Biochemist: What are the two sequences?

Structural biologist: The target is a C_GCAxxG_C_C family protein from Akkermansiaceae, possibly just one domain of it: MERIEQALATFRQKPLMYNCAQTVCAAFGREDLVESMASCGGGRAPEGTCGALYGAMQVMPEKSAALLAAFVAANGASTCRELKGCNRVPCQECVRRAASILVELGA

The starting binder is a nanobody: QVQLQESGGGLVQPGGSLRLSCAASGSLSNVLGVGWYRQVPGKERELVATILRDGRTYFADSARGRFTISRGNAKNTVYLQMNNLKPEDTAVYYCWSLTYDGTYSITWGQGTQVTVSS

Numbering is sequential along each chain, with no antibody scheme. All structures and binding effects here are predictions, not laboratory measurements.

Biochemist: Where does the nanobody sit?

Structural biologist: Mainly along the target's alanine-rich helix from S64 to A73, reaching nearby loops and a second helix at E104 and L105. All three CDRs and some framework residues take part. Each candidate is compared with the baseline, the best design so far.

Biochemist: Take S29D+T50N+I106E. In CDR1, S29 has no steady contact; T50 in CDR2 grazes target L68; I106 in CDR3 rests on target K63 and A66.

Structural biologist: The modelled interaction gets stronger, and this becomes the baseline. E106 forms a salt bridge with K63, N50 hydrogen-bonds to the target's A65 backbone, and D29 stays uninvolved, though framework Y37 loses some contacts. The new polar pairings plausibly explain the gain, but their shares can't be separated.

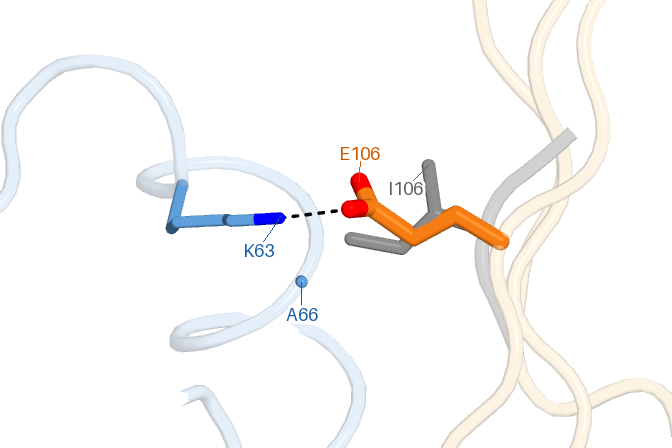
I106E beside target K63 and A66, with the old side chain gray, the new one orange and target residues blue. In every panel, a dashed line is a polar contact in that particular model; the text goes by what most predictions agree on, which may be fewer bonds.

Biochemist: What about G33L+Y58F? G33 in CDR1 just brushes target A69, while Y58 in CDR2 lies against target L68 and S78, hydrogen-bonding to the serine.

Structural biologist: The modelled interaction gets much weaker, with no reliable placement of the nanobody. Crowding at 33 or the missing hydroxyl at 58 could be responsible.

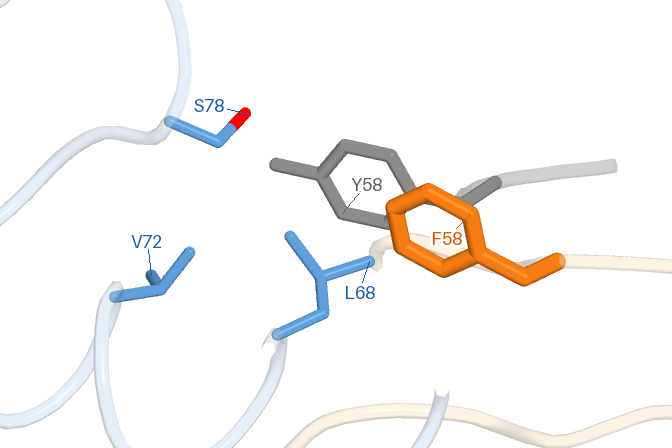
Y58F near target L68, V72 and S78.

Biochemist: And G33Y alone, at that glycine beside target A69?

Structural biologist: It also weakens the modelled interaction greatly, leaving no trustworthy pose. Glycine probably lets the helix come close, where a bulky side chain has no room.

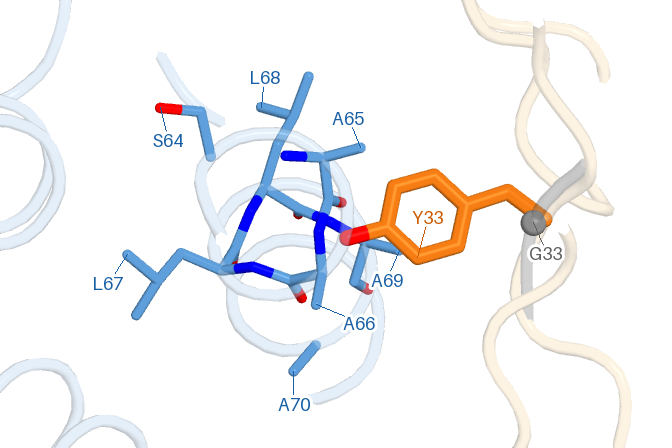
G33Y, laid onto the baseline pose, by target residues S64 to A70.

Biochemist: Consider L32F+L52N+D54N. L32 in CDR1 contacts target A73. In CDR2, L52 covers target A69 and V72, and D54 skims V72.

Structural biologist: The modelled interaction is far weaker, and the pose is uncertain. Phenylalanine may be too large against A73, but three simultaneous mutations leave the cause open.

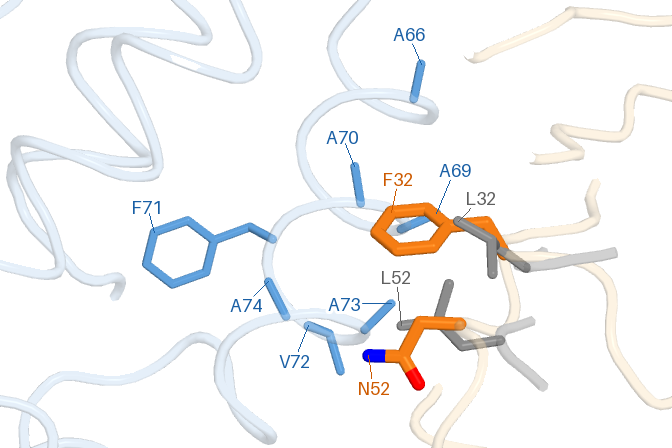
L32F and L52N, overlaid on the baseline pose, near target A69, V72 and A73.

Biochemist: Now L52N+R56S. Besides changing that leucine on A69 and V72, it replaces CDR2's R56, which hydrogen-bonds to the target's G76 backbone and pairs with its E82.

Structural biologist: Here the modelled interaction gets stronger, so both mutations enter the baseline. N52 still leans on V72 and adds a hydrogen bond to the A69 backbone; S56 only grazes V72. Binder L32 gains target A69, and framework L47 gains target S64, while Y58 loses its bond to S78. A shift in seating may outweigh the lost salt bridge.

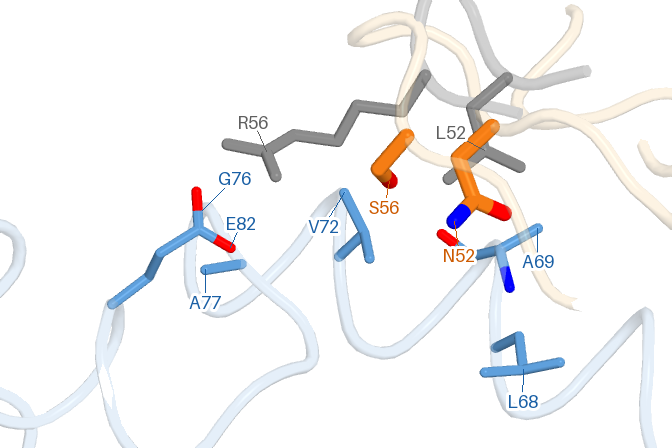
L52N and R56S with target A69, V72, G76 and E82.

Biochemist: How does F59V+W96L fare? F59 in CDR2 hardly reaches target E47, and W96 in CDR3 lies over target A65 and A66.

Structural biologist: A much weaker modelled interaction results, without a dependable pose. I suspect leucine can't cover the alanines as the broad tryptophan ring does, though F59V may contribute.

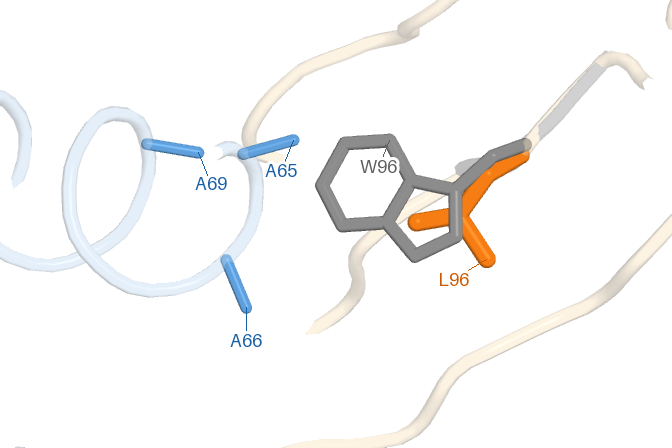
W96L, superimposed on the baseline pose, opposite target A65, A66 and A69.

Biochemist: Then L32I+N50D? L32 now touches target A69 and A73, and N50 sits against target A65 and L68.

Structural biologist: The modelled interaction weakens sharply, and no convincing complex emerges. Aspartate would put a charge against nonpolar side chains, and isoleucine branches closer to the backbone than leucine. Either could spoil the fit.

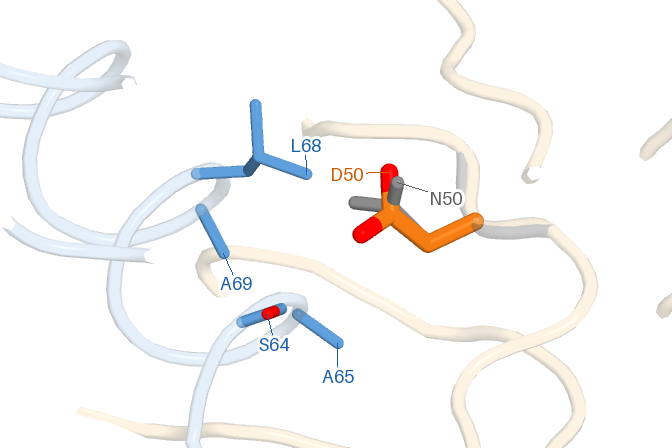
N50D, laid onto the baseline pose, near target A65 and L68.

Biochemist: What happens with Y58F+F59K? Y58 now rests on target E47, M57 and L68, with F59 at the fringe of E47.

Structural biologist: The modelled interaction gets weaker. F58 keeps M57 and L68 but loses E47, and framework R64 stops nestling against that glutamate too. K59 barely reaches it and forms no salt bridge. The tyrosine hydroxyl may help organize this edge, although its effect isn't isolated.

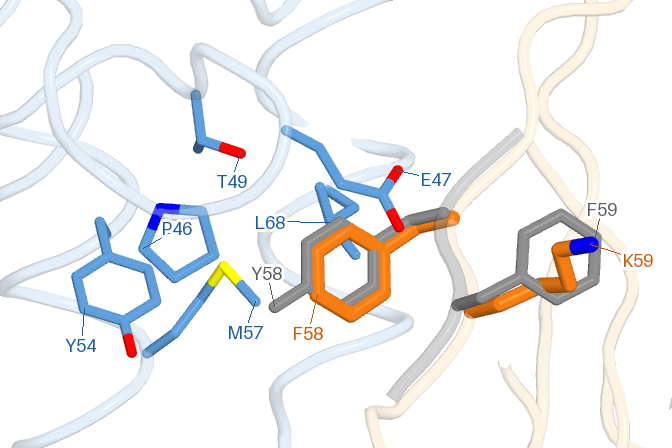
Y58F and F59K around target E47, M57 and L68.

Biochemist: And D54N by itself? The binder's aspartate currently lies against target V72.

Structural biologist: That strengthens the modelled interaction, and it joins the baseline. N54 keeps V72 and hydrogen-bonds to the target's G76 backbone, although framework E44 ends up near the like-charged target E62. A neutral amide can donate a hydrogen bond, unlike a carboxylate, and probably costs less to bury beside valine. In hindsight, L32F looks the likeliest culprit in L32F+L52N+D54N, though that baseline was different.

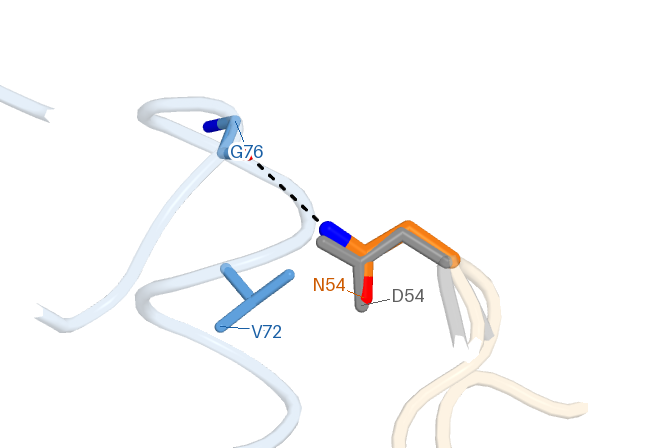
D54N beside target V72 and G76.

Biochemist: Take N52T+E106Q. N52 touches target V72 and bonds to the A69 backbone; E106 pairs with target K63.

Structural biologist: The modelled interaction becomes far weaker, with no settled pose. Threonine may be too short for the backbone bond, and glutamine lacks the charge for a salt bridge.

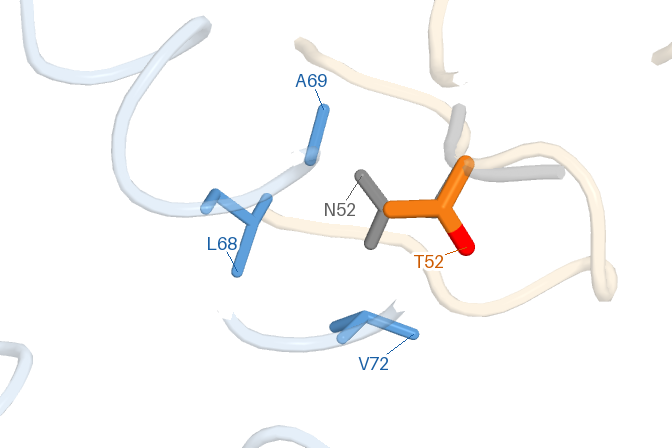
N52T near target L68, A69 and V72.

Biochemist: What of L32H+Y104H+E106S? L32 covers target A69 and A73, Y104 in CDR3 spans target A70, E104 and L105, and E106 holds K63.

Structural biologist: There is a large weakening of the modelled interaction, and the placement is unreliable. Two largely hydrophobic contacts become more polar and a charge pair is removed, so any of the three could matter.

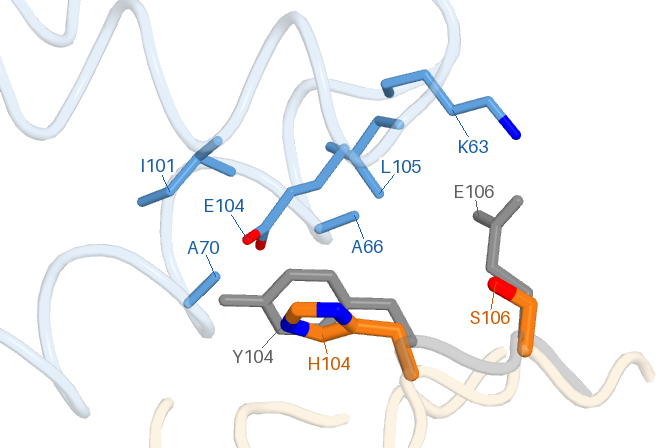
Y104H and E106S, overlaid on the baseline pose, with target K63, A70, E104 and L105.

Biochemist: And L32A+N54R+Y58V? These replace the leucine on target A69 and A73, the asparagine on V72 and G76, and the tyrosine on E47, M57 and L68.

Structural biologist: Much weaker is the verdict on the modelled interaction, with no credible pose. Alanine and valine probably leave gaps, while arginine brings bulk and charge beside V72.

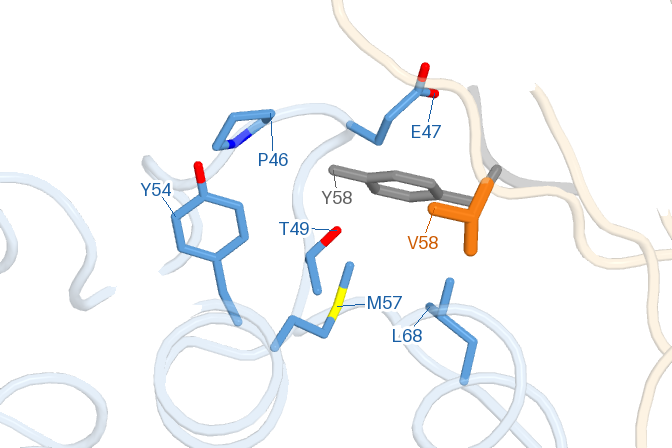
Y58V, superimposed on the baseline pose, facing target E47, M57 and L68.

Biochemist: Consider N52F+N54F+F59M. Both asparagines touch target V72 and bond to its neighbouring backbone, at A69 and G76; F59 is marginal to E47.

Structural biologist: The modelled interaction gets far weaker, and the nanobody finds no clear position. Phenylalanines can't make those hydrogen bonds and may crowd the helix. The part played by F59M is unknown.

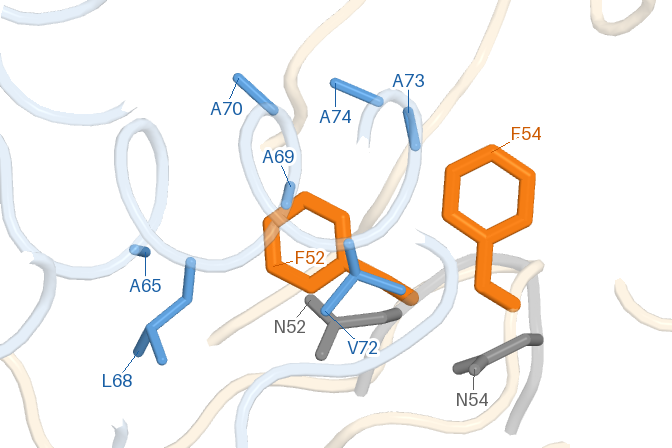
N52F and N54F, laid onto the baseline pose, near target A69, V72 and A73.

Biochemist: What does E106R do to the glutamate paired with target K63?

Structural biologist: This one mutation makes the modelled interaction much weaker and the pose doubtful. The likely reason is that attraction to the lysine turns into repulsion.

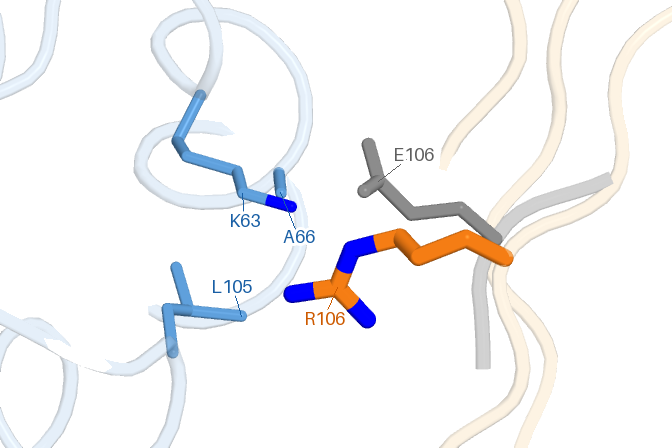
E106R, overlaid on the baseline pose, by target K63, A66 and L105.

Biochemist: And R53S? That CDR2 arginine has no lasting contact with the target.

Structural biologist: The modelled interaction is essentially unchanged, so the baseline keeps R53. S53 brushes target V72 and A73, and the F59 backbone gains a hydrogen bond to target E47, while N50 loses target L68. These small shifts appear to balance.

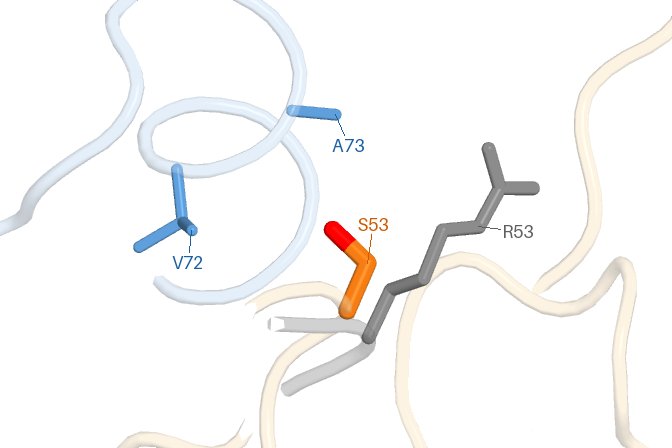
R53S near target V72 and A73.

Biochemist: How about N52D+E106D, at the asparagine on target A69 and V72 and the glutamate on K63?

Structural biologist: The modelled interaction weakens greatly. D106 keeps the salt bridge and D52 still touches V72, but the A69 backbone bond disappears, and N54 loses V72. I suspect position 52, where a charged group that can't donate a hydrogen bond replaces the amide, but the shorter acid at 106 may also cost something.

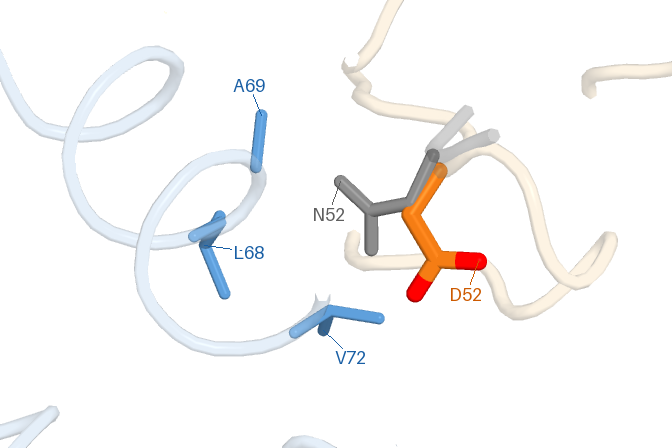
N52D beside target L68, A69 and V72.

Biochemist: Now N54S+Y104R. N54 contacts target V72 and G76, and Y104 lies across target A70, E104 and L105.

Structural biologist: The modelled interaction comes out far weaker, lacking a reliable pose. Serine may fall short of G76. Arginine could in principle pair with target E104, but is probably a poor substitute for a ring over A70 and L105.

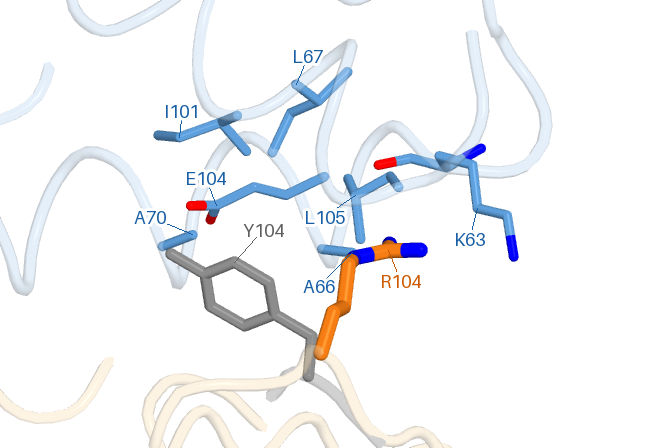
Y104R, superimposed on the baseline pose, with target A70, E104 and L105.

Biochemist: And N54I alone, at that same contact with target V72 and G76?

Structural biologist: It leaves the modelled interaction much weaker and the pose unresolved. Isoleucine might seem a natural partner for valine, but it can't bond to G76, and its branching may fit poorly. That suggests the amide matters more here than hydrophobicity.

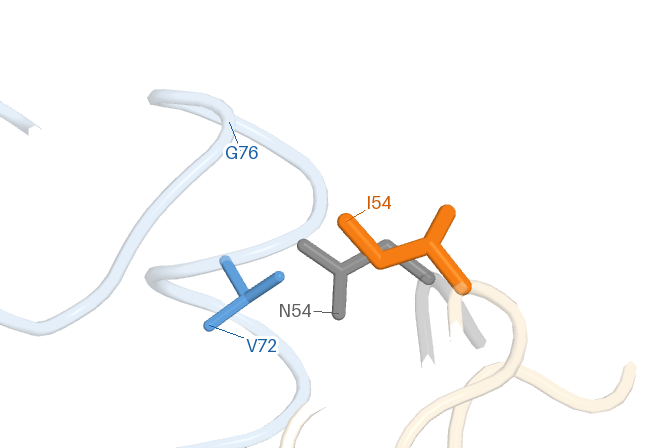
N54I, laid onto the baseline pose, next to target V72 and G76.

Biochemist: What about L32V+F59Y+Y104P? L32 sits on target A69 and A73, F59 skirts E47, and Y104 covers A70, E104 and L105.

Structural biologist: The modelled interaction gets much weaker, with no dependable arrangement. Proline removes the aromatic surface and may distort CDR3, while valine shortens the reach at 32. None of the three is isolated.

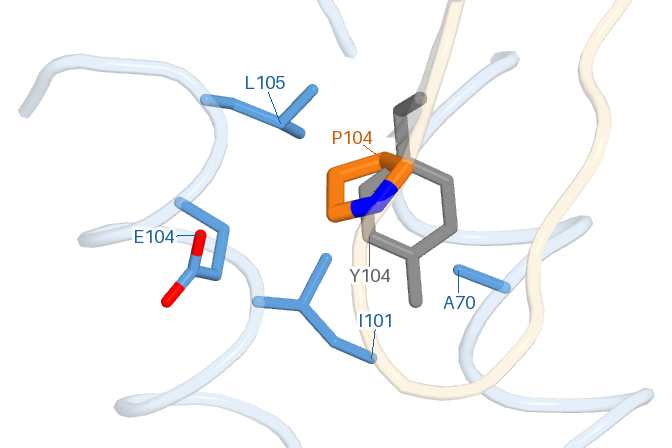
Y104P near target A70, I101, E104 and L105.

Biochemist: Which design comes out best overall?

Structural biologist: The one carrying S29D+T50N+L52N+D54N+R56S+I106E. Its modelled interaction is far stronger than the starting nanobody's, though the predicted interface is only moderately confident. Its sequence is: QVQLQESGGGLVQPGGSLRLSCAASGSLDNVLGVGWYRQVPGKERELVANINRNGSTYFADSARGRFTISRGNAKNTVYLQMNNLKPEDTAVYYCWSLTYDGTYSETWGQGTQVTVSS

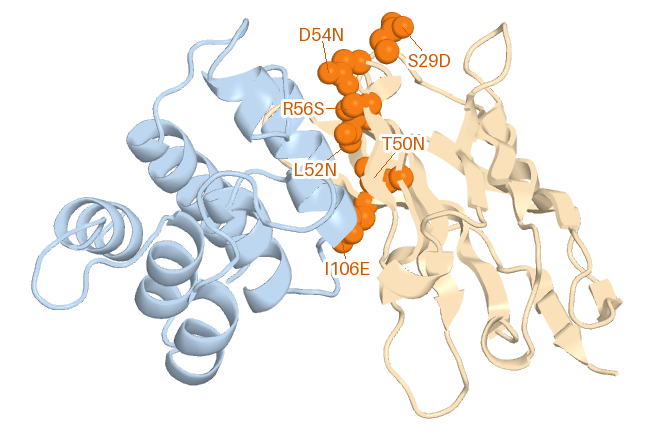
The whole final complex, with the target pale blue, the binder pale orange and side chains that differ from the start as orange spheres.

Biochemist: So what does this target want from a binder?

Structural biologist: The predictions favor a close fit along its alanine-rich helix, with small neutral amides in CDR2: N50 against target A65 and L68, and N52 and N54 flanking V72 and bonding to the backbone at A69 and G76. They also favor an acid at 106, preferably glutamate, opposite target K63.

Binder L32, Y58, W96 and Y104 supply hydrophobic and aromatic cover and look worth keeping, though each is only changed alongside other mutations. Y37, L47, R64 and L98 add contacts but go untested, and position 53 tolerates serine.

The clearest things to avoid, by these predictions, are bulk at 33, a positive charge at 106, and isoleucine or aspartate in place of the amide at 54. Less certainly, avoid acids at 50 and 52 and the loss of the aromatic rings at 58, 96 and 104.